The target is a nucleotidyltransferase domain-containing protein from Bacteroidota.

Target sequence: MRDLILDKKHIDALCQEHKVENLYLFGSVLSENYNDSSDIDILVKFSPMDLYDYFDNYLSLKDALSQYFGKEVDLVEVQALKNPILIQSINTNKYQIYGRKNPEILV

Starting antibody Fv, numbered sequentially along each chain: VH: QITLKESGPTLVKPTQTLTLTCTFSGFSLDTLVVSFSWIRQPPGKALEWLASIDLFDDKKYNPSLKSRLTVTKDTSKNQVVLTMTNMDPVDTATYYCARALMKTFFYWGQGTLVTVSS VL: DIQMTQSPSSLSTSVGDRVTITCRASQDIYDKLAWYQQKPGKAPKLLIYDASTLRSGVASRFSGSGSGTDFTFTISSLQPEDVATYFCQQALPYSLTFGQGTKLEIK

Co-folded model of the target and the binder:
């Protein structure tokens, strides 16, 4: 439970190191019923980078976030979202933890 | 037990600055996404959201009042503070602090009536 | 800004009656609607969130339904302690607005 206290300086450093443009929490972590057995769903948009570096960067970020939260992280990339029902659910139930704040931006 | 308590002056003169403090206890850290909000209700009227602040110190303000509002927090004291400048008799209301999960207010303080008069 | 319009503005009915209050949003808010009860001199109390989810500890005679722009709040059998003003609130990100309220009285 307390492993989900978000230290902004640490999150900012992780995101800067991994070329993150935007980072969001979504899914059950945002619900009244979230508990210690729940995974953490995270939505990421990366800044442009060399394609050779992309997969290693993704895995490194996922591992760093899992270590930080002490829980398994399901890291979903914005460009991988195809399901309209899932996209709508995320857009109405997401929480931004890094990046430019714009309340009107939808994924 | 999560509790919220508003404190501050109950009588303010026009043009003065109002400072209200919300003190909370029993706060559970098992809920990631909480924010603290100030909401007011003029006598016999609808609730009006004023300002919110989250655990990341991200602040949001009612656009119609933004120039008059400041919200801050002091995590070491479990406090959220609202400052509202240039008070006017139309600002007479009960002021609530509330804790939200995803913009829905699960916990409210008892409220404090602030009267603005000469 | 998303405007929330409640109807009726007041309602007087008998103990045991079914009560229905409606709330209409000026634009699609999906299921992001909450219902509050407020008794005189007291803070609001959350009853229902996400349009139809009953908050833990709230009596089962309270229910909510709807999605999009049209929402309904129901008390299946009015009890004396249900005399209050009821408010809807849209919970879409970044802008919070409340309905004007419905004052419920016993005949």
């Amino acid at each position: 439970m307390r492993d989900l206290i978000l230290d902004k300086k640490h999150i900012d450093a992780l995101c800067q190191e991994h070329k993150v443009e935007n980072l969001y929490l979504f899914g059950s972590v945002l619900s009244e019923n979230y508990n210690d057995s729940s995974d953490i769903d995270i939505l990421v948009k990366f800044s442009p980078m060399d394609l050779y570096d992309y997969f290693d960067n993704y895995l490194s970020l996922k591992d760093a976030l899992s270590q930080y939260f002490g829980k398994e992280v399901d890291l979903v990339e914005v460009q991988a979202l195809k399901n309209p029902i899932l996209i709508q659910s995320i857009n109405t139930n997401k929480y931004q933890i890094y990046g430019r704040k714009n309340p009107e931006i939808l994924v | 037990q999560i509790t919220l308590k508003e404190s501050g002056p109950t009588l303010v003169k026009p043009t003065q600055t109002l400072t209200l403090t919300c003190t909370f206890s029993g706060f559970s850290l098992d809920t990631l996404v909480v924010s603290f909000s100030w909401i007011r209700q003029p006598p016999g009227k609808a609730l009006e959201w004023l300002a919110s602040i989250d655990l990341f110190d991200d602040k949001k303000y009612n656009p119609s009042l933004k120039s008059r509002l400041t919200v801050t927090k002091d995590t070491s004291k479990n406090q959220v503070v609202l400052t509202m400048t240039n008070m006017d008799p139309v600002d007479t209301a009960t002021y609530y602090c509330a804790r939200a999960l995803m913009k829905t207010f699960f916990y409210w303080g008892q409220g404090t009536l602030v009267t603005v008069s000469s | 800004d998303i405007q929330m319009t409640q109807s009726p503005s007041s309602l007087s009915t008998s103990v045991g009656d079914r009560v229905t209050i409606t709330c209409r949003a000026s634009q699609d808010i999906y299921d992001k609607l909450a219902w509050y009860q407020q008794k005189p001199g007291k803070a609001p109390k959350l009853l229902i969130y996400d349009a139809s989810t009953l908050r833990s500890g709230v009596a089962s005679r309270f229910s909510g339904s709807g999605s999009g722009t049209d929402f309904t709040f129901t008390i299946s059998s009015l009890q004396p302690e249900d005399v209050a003003t009821y408010f809807c609130q849209q919970a879409l990100p970044y802008s919070l607005t409340f309905g004007q309220g419905t004052k419920l009285e016993i005949k």

All structures and binding effects described here were computed, and none was measured in an experiment.

## Mutant 1: heavy Leu32 to Lys

The starting design served as the first reference. Its heavy Leu32, in CDR-H1, rested against target Leu4 and was swapped for Lys. Predicted binding was about the same, and Leu stayed. Lys touched target Tyr34 instead, perhaps trading one modest contact for another.

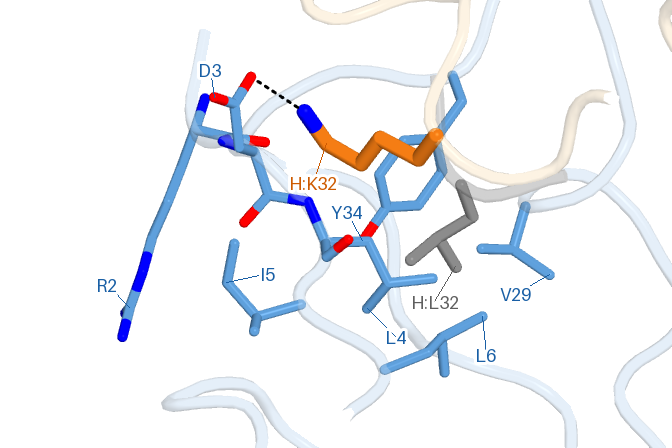
Heavy Leu32 (gray, old) to Lys (orange, new), with target residues in blue, including Leu4 and Tyr34. Only one of the repeated predictions is pictured each time, with dashes for its possible hydrogen bonds; some don't hold up in repeat predictions, and the text doesn't count them.

## Mutant 2: light Tyr30 to Asn, light Tyr94 to Met

Two light-chain rings were replaced: Tyr30 in CDR-L1, which touched target Gln88 and Thr92, and Tyr94 in CDR-L3, which touched target Pro103. The calculation disfavored the pair. Neither new residue could be placed reliably, and the loss could not be assigned to either swap.

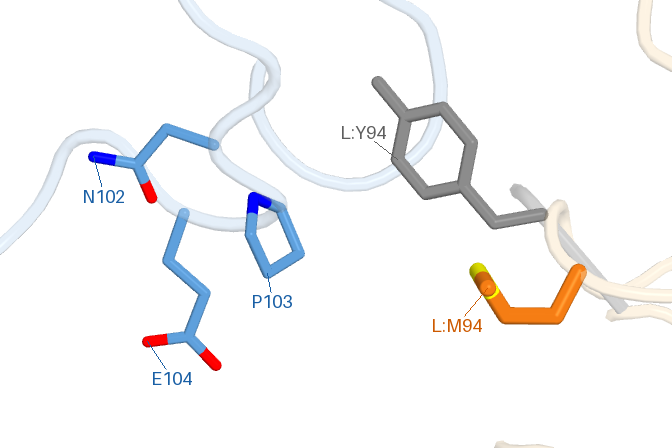
Light Tyr94 to Met, with target Asn102, Pro103 and Glu104.

## Mutant 3: heavy Leu32 to Phe

An aromatic ring replaced heavy Leu32 beside target Leu4. This mutant was predicted to bind worse. Its geometry was uncertain, but a rigid ring may have been harder to accommodate than Leu or flexible Lys.

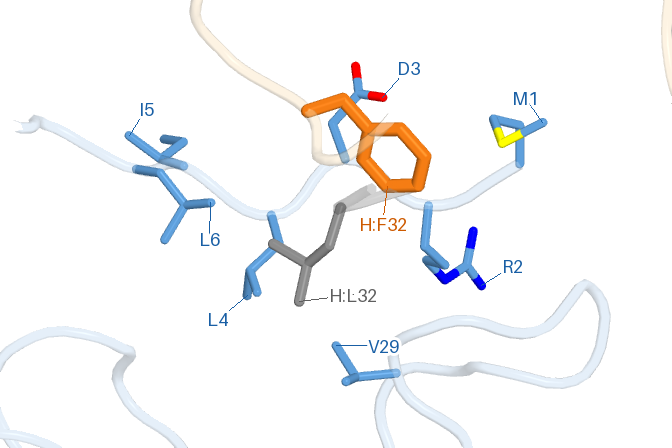
Heavy Leu32 to Phe, with target Leu4, Leu6 and Val29.

## Mutant 4: heavy Val33 to Ala, light Tyr30 to Ile

Before these swaps, heavy Val33 in CDR-H1 lay against target Leu30 and Tyr95, and light Tyr30 against target Gln88 and Thr92. The combination was favored by the calculation and became the reference.

Of those target contacts, Ala kept only Tyr95 and Ile only Thr92. Heavy Asp30 gained a backbone hydrogen bond to target Leu6, while light Tyr94 left target Pro103. The antibody had apparently settled differently, though this mutant alone could not show which swap was responsible.

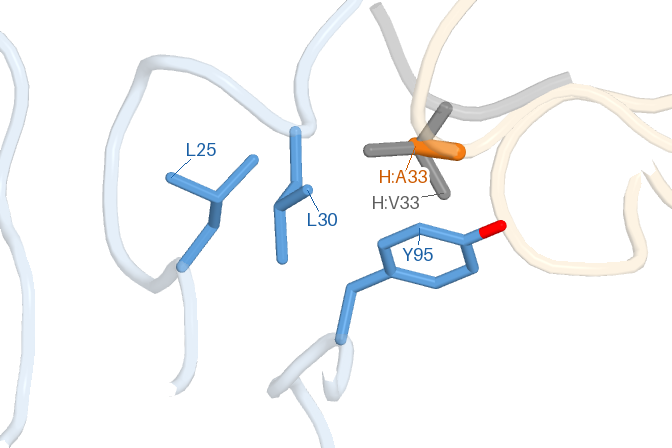
Heavy Val33 to Ala, with target Leu25, Leu30 and Tyr95.

## Mutant 5: heavy Leu32 to Val

Heavy Leu32 now sat among target Leu4, Leu6, Leu25 and Tyr95, its backbone hydrogen-bonded to that of Leu4. With Val there, the design was predicted to bind better and became the reference. All these contacts persisted, so the shorter, beta-branched side chain may have fitted the hydrophobic patch with less strain or steadied an extended backbone.

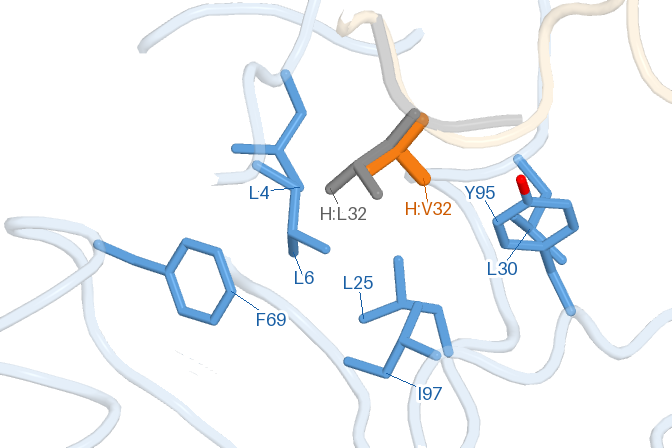
Heavy Leu32 to Val, with target Leu4, Leu6, Leu25 and Tyr95.

## Mutant 6: light Ser95 to Pro

Light Ser95 in CDR-L3, which had no lasting contact with the target, was swapped for Pro. The calculation showed no clear preference, so Ser remained. Pro did not engage the target either, and any stiffening of the loop seemed to matter little.

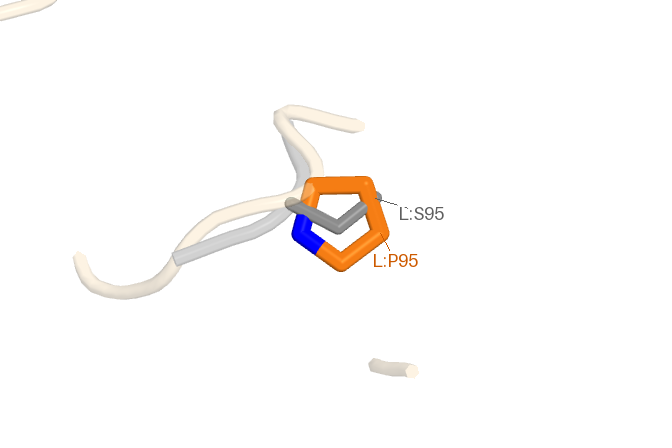
Light Ser95 to Pro, with no target residue near enough to draw.

## Mutant 7: heavy Thr31 to Tyr

Heavy Thr31 in CDR-H1 leaned on target Asp3. The swap to Tyr was predicted to weaken binding.

Tyr still touched target Asp3, and light Ile30 and Leu92 reached target Gln88 and Thr92, respectively. However, heavy Asp30 lost its backbone bond to target Leu6, and heavy Leu55 parted from target Leu6 and Tyr95. The large ring probably displaced interactions worth more than those gained.

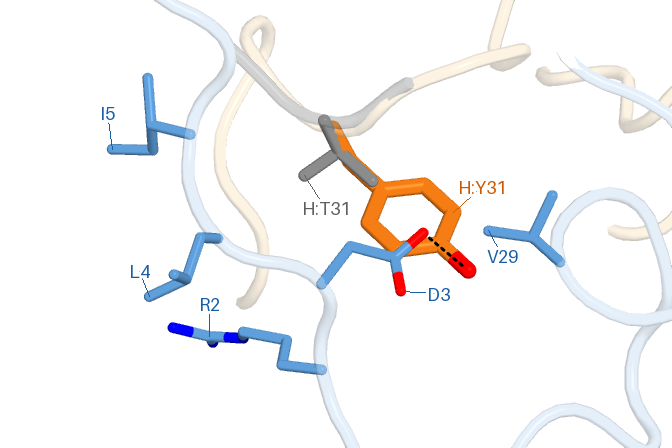
Heavy Thr31 to Tyr, with target Arg2, Asp3 and Leu4.

## Mutant 8: heavy Phe36 to Ile

Ile replaced heavy Phe36, which lay at the end of CDR-H1 without a persistent target contact. The calculation favored this mutant, making it the reference. Ile also stayed clear of the target, so contacts did not explain the gain. An indirect effect on the packing beneath the loops was one possibility.

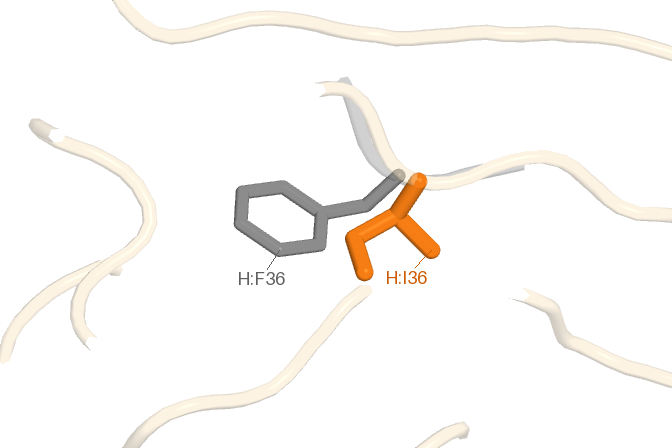
Heavy Phe36 to Ile, with no target residue within drawing range.

## Mutant 9: heavy Ser28 to Phe

Heavy Ser28 in CDR-H1 only grazed target Ile5. Its Phe mutant was predicted to bind worse.

Phe found no stable partner, and the backbone bonds moved along by one residue: target Leu6 paired with heavy Thr31 instead of Asp30, and target Leu4 with heavy Ala33 instead of Val32. This shifted register may have suited the loop less well.

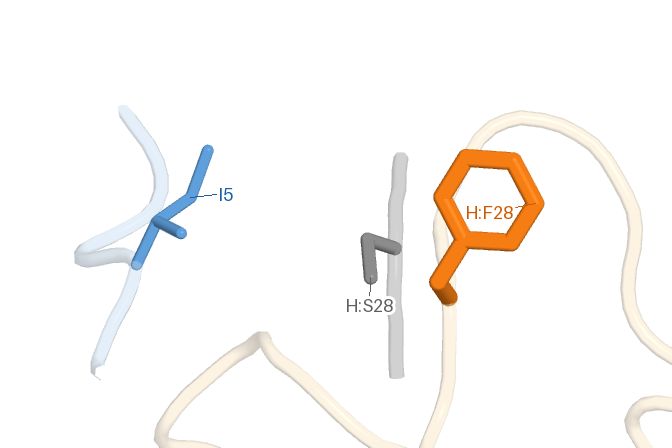
Heavy Ser28 to Phe, with target Ile5.

## Mutant 10: heavy Ala33 to His, heavy Asp54 to Pro

Both swaps bordered target Tyr95, which heavy Ala33 rested on and heavy Asp54, in CDR-H2, just brushed. Together they were strongly disfavored by the calculation. No dependable structure emerged. His could have crowded the interface and Pro could have distorted its loop, but their effects were not separated.

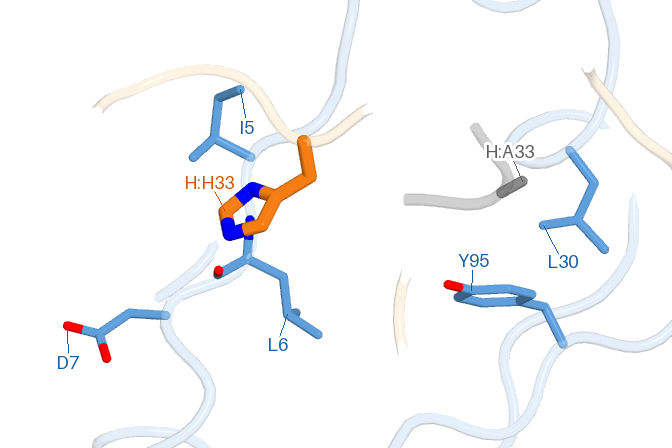
Heavy Ala33 to His, overlaid on the reference pose, with target Leu6, Leu30 and Tyr95.

## Mutant 11: heavy Leu55 to Met

In CDR-H2, heavy Leu55 touched target Leu6 and Tyr95. Swapping it for Met left predicted binding essentially unchanged, and Leu was retained. Met touched only target Leu6, which heavy Phe56 no longer reached, while heavy Asp54 gained a hydrogen bond to target Tyr95. These changes may have roughly cancelled.

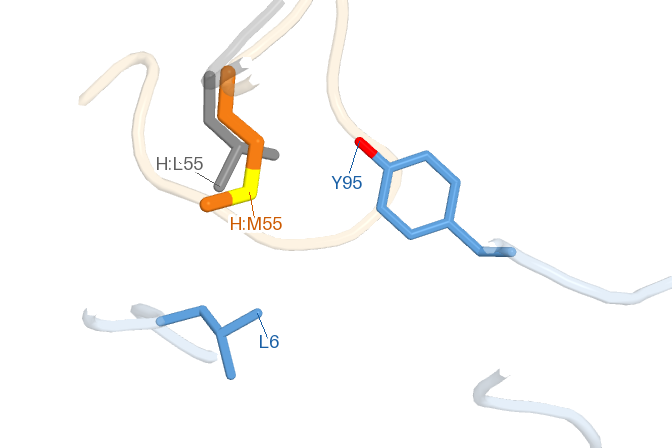
Heavy Leu55 to Met, with target Leu6 and Tyr95.

## Mutant 12: heavy Ala33 to Val

Heavy Ala33, against target Tyr95, was returned to the starting Val. The mutant was predicted to bind far worse, even though Val touched target Leu30 as well as Tyr95. Its two extra methyl groups probably crowded a tight space. This swap isolated one half of mutant 4 and showed that Ala mattered in its own right.

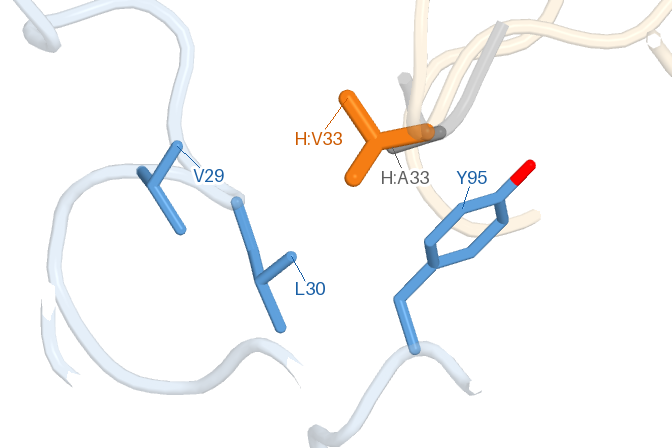
Heavy Ala33 to Val, with target Val29, Leu30 and Tyr95.

## Mutant 13: heavy Leu101 to Ile

Heavy Leu101 in CDR-H3 lay along target Leu30, Ser31 and Glu32. Its isomer Ile was disfavored by the calculation. Ile gave up that stretch and touched only target Met1, suggesting that branching near the backbone was the wrong shape despite similar hydrophobicity.

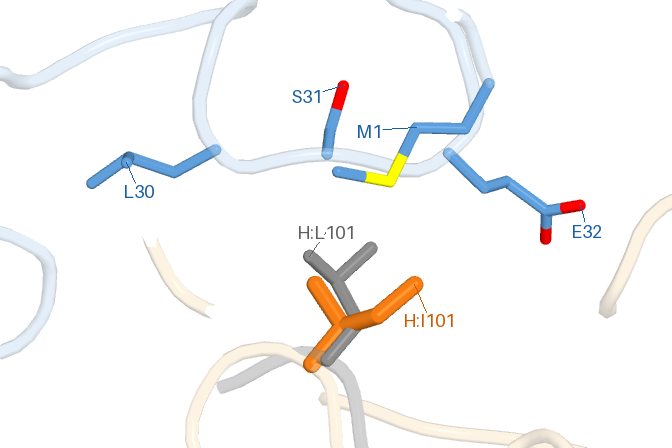
Heavy Leu101 to Ile, with target Met1, Leu30, Ser31 and Glu32.

## Mutant 14: heavy Phe56 to Ala

The ring of heavy Phe56, in CDR-H2, covered target Leu6, Lys8, Tyr95 and Ile97. Trimming it to Ala gave worse predicted binding. Ala reached only target Lys8, and a new hydrogen bond from heavy Asp54 to target Tyr95 apparently could not repay the lost hydrophobic packing.

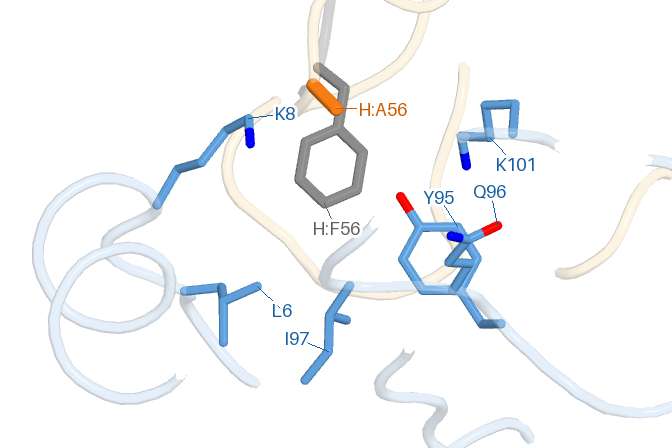
Heavy Phe56 to Ala, with target Leu6, Lys8, Tyr95 and Ile97.

## Mutant 15: heavy Leu101 to Phe

Heavy Leu101, still beside target Leu30, Ser31 and Glu32, was enlarged to Phe. The calculation disfavored this by a wide margin. The ring touched target Met1 and Leu30 but missed Ser31 and Glu32, and CDR-H1 slipped register as in mutant 9. Added bulk may therefore have disturbed the neighbouring loop as well as the local fit.

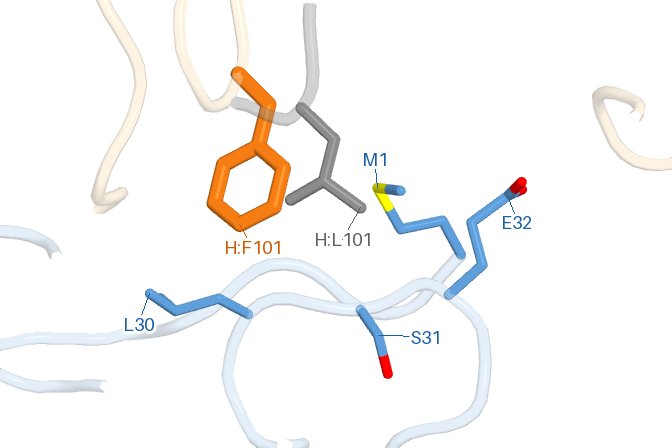
Heavy Leu101 to Phe, with target Met1, Leu30, Ser31 and Glu32.

## Mutant 16: heavy Val32 to Leu

Heavy Val32, nestled among target Leu4, Leu6, Leu25 and Tyr95, was changed back to Leu. The mutant was predicted to bind worse, in agreement with mutant 5.

Leu kept the backbone bond to target Leu4 but lost target Tyr95, which instead hydrogen-bonded to heavy Asp54. Heavy Leu101 also left target Glu32. The longer side chain again seemed to fit less comfortably.

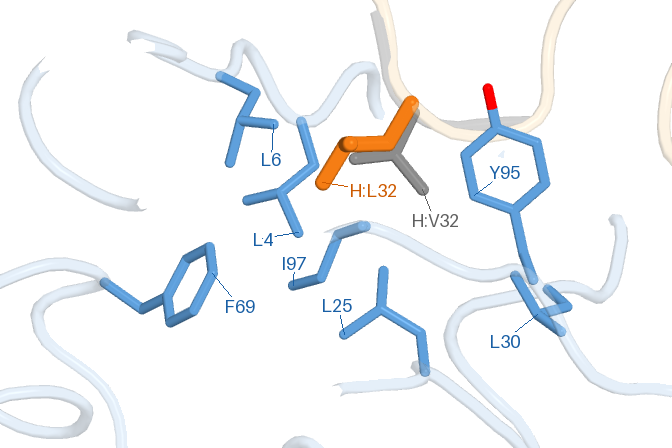
Heavy Val32 to Leu, with target Leu4, Leu6, Leu25 and Tyr95.

## What the target wants from a binder

Mutant 8 was the best design overall, carrying heavy Val32, Ala33 and Ile36 with light Ile30. It was predicted to bind far better than the start, and its interface was modelled with confidence.

Final sequence: VH: QITLKESGPTLVKPTQTLTLTCTFSGFSLDTVAVSISWIRQPPGKALEWLASIDLFDDKKYNPSLKSRLTVTKDTSKNQVVLTMTNMDPVDTATYYCARALMKTFFYWGQGTLVTVSS VL: DIQMTQSPSSLSTSVGDRVTITCRASQDIIDKLAWYQQKPGKAPKLLIYDASTLRSGVASRFSGSGSGTDFTFTISSLQPEDVATYFCQQALPYSLTFGQGTKLEIK

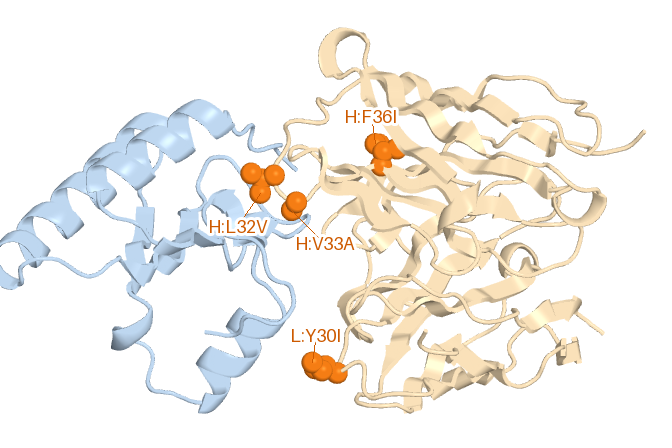
The whole final complex, with the target pale blue, the binder pale orange and side chains that differ from the start as orange spheres.

The predictions favored a compact CDR-H1, with heavy Asp30 and Val32 bonded backbone to backbone with target Leu6 and Leu4. Small hydrophobic side chains, Val at heavy 32 and especially Ala at heavy 33, suited the patch around target Tyr95. Heavy 56 did better with an aromatic ring than with Ala, heavy 55 accepted Leu or Met, and heavy 101 preferred Leu along target Leu30 to Glu32. Away from the contact surface, Ile was favored over Phe at heavy 36.

Around this core, heavy Arg99 formed a salt bridge with target Asp3, heavy Met102 touched target Leu30 and Tyr95, light Tyr49 hydrogen-bonded to target Glu32, and light Ile30 and Lys32 met target Thr92. None of these was tested alone.

The calculation disfavored large aromatic rings at heavy 28, 31, 32 and 101, and even modest extra bulk at heavy 33. A new contact did not by itself improve predicted binding, and keeping the fit and backbone register of CDR-H1 appeared to matter more.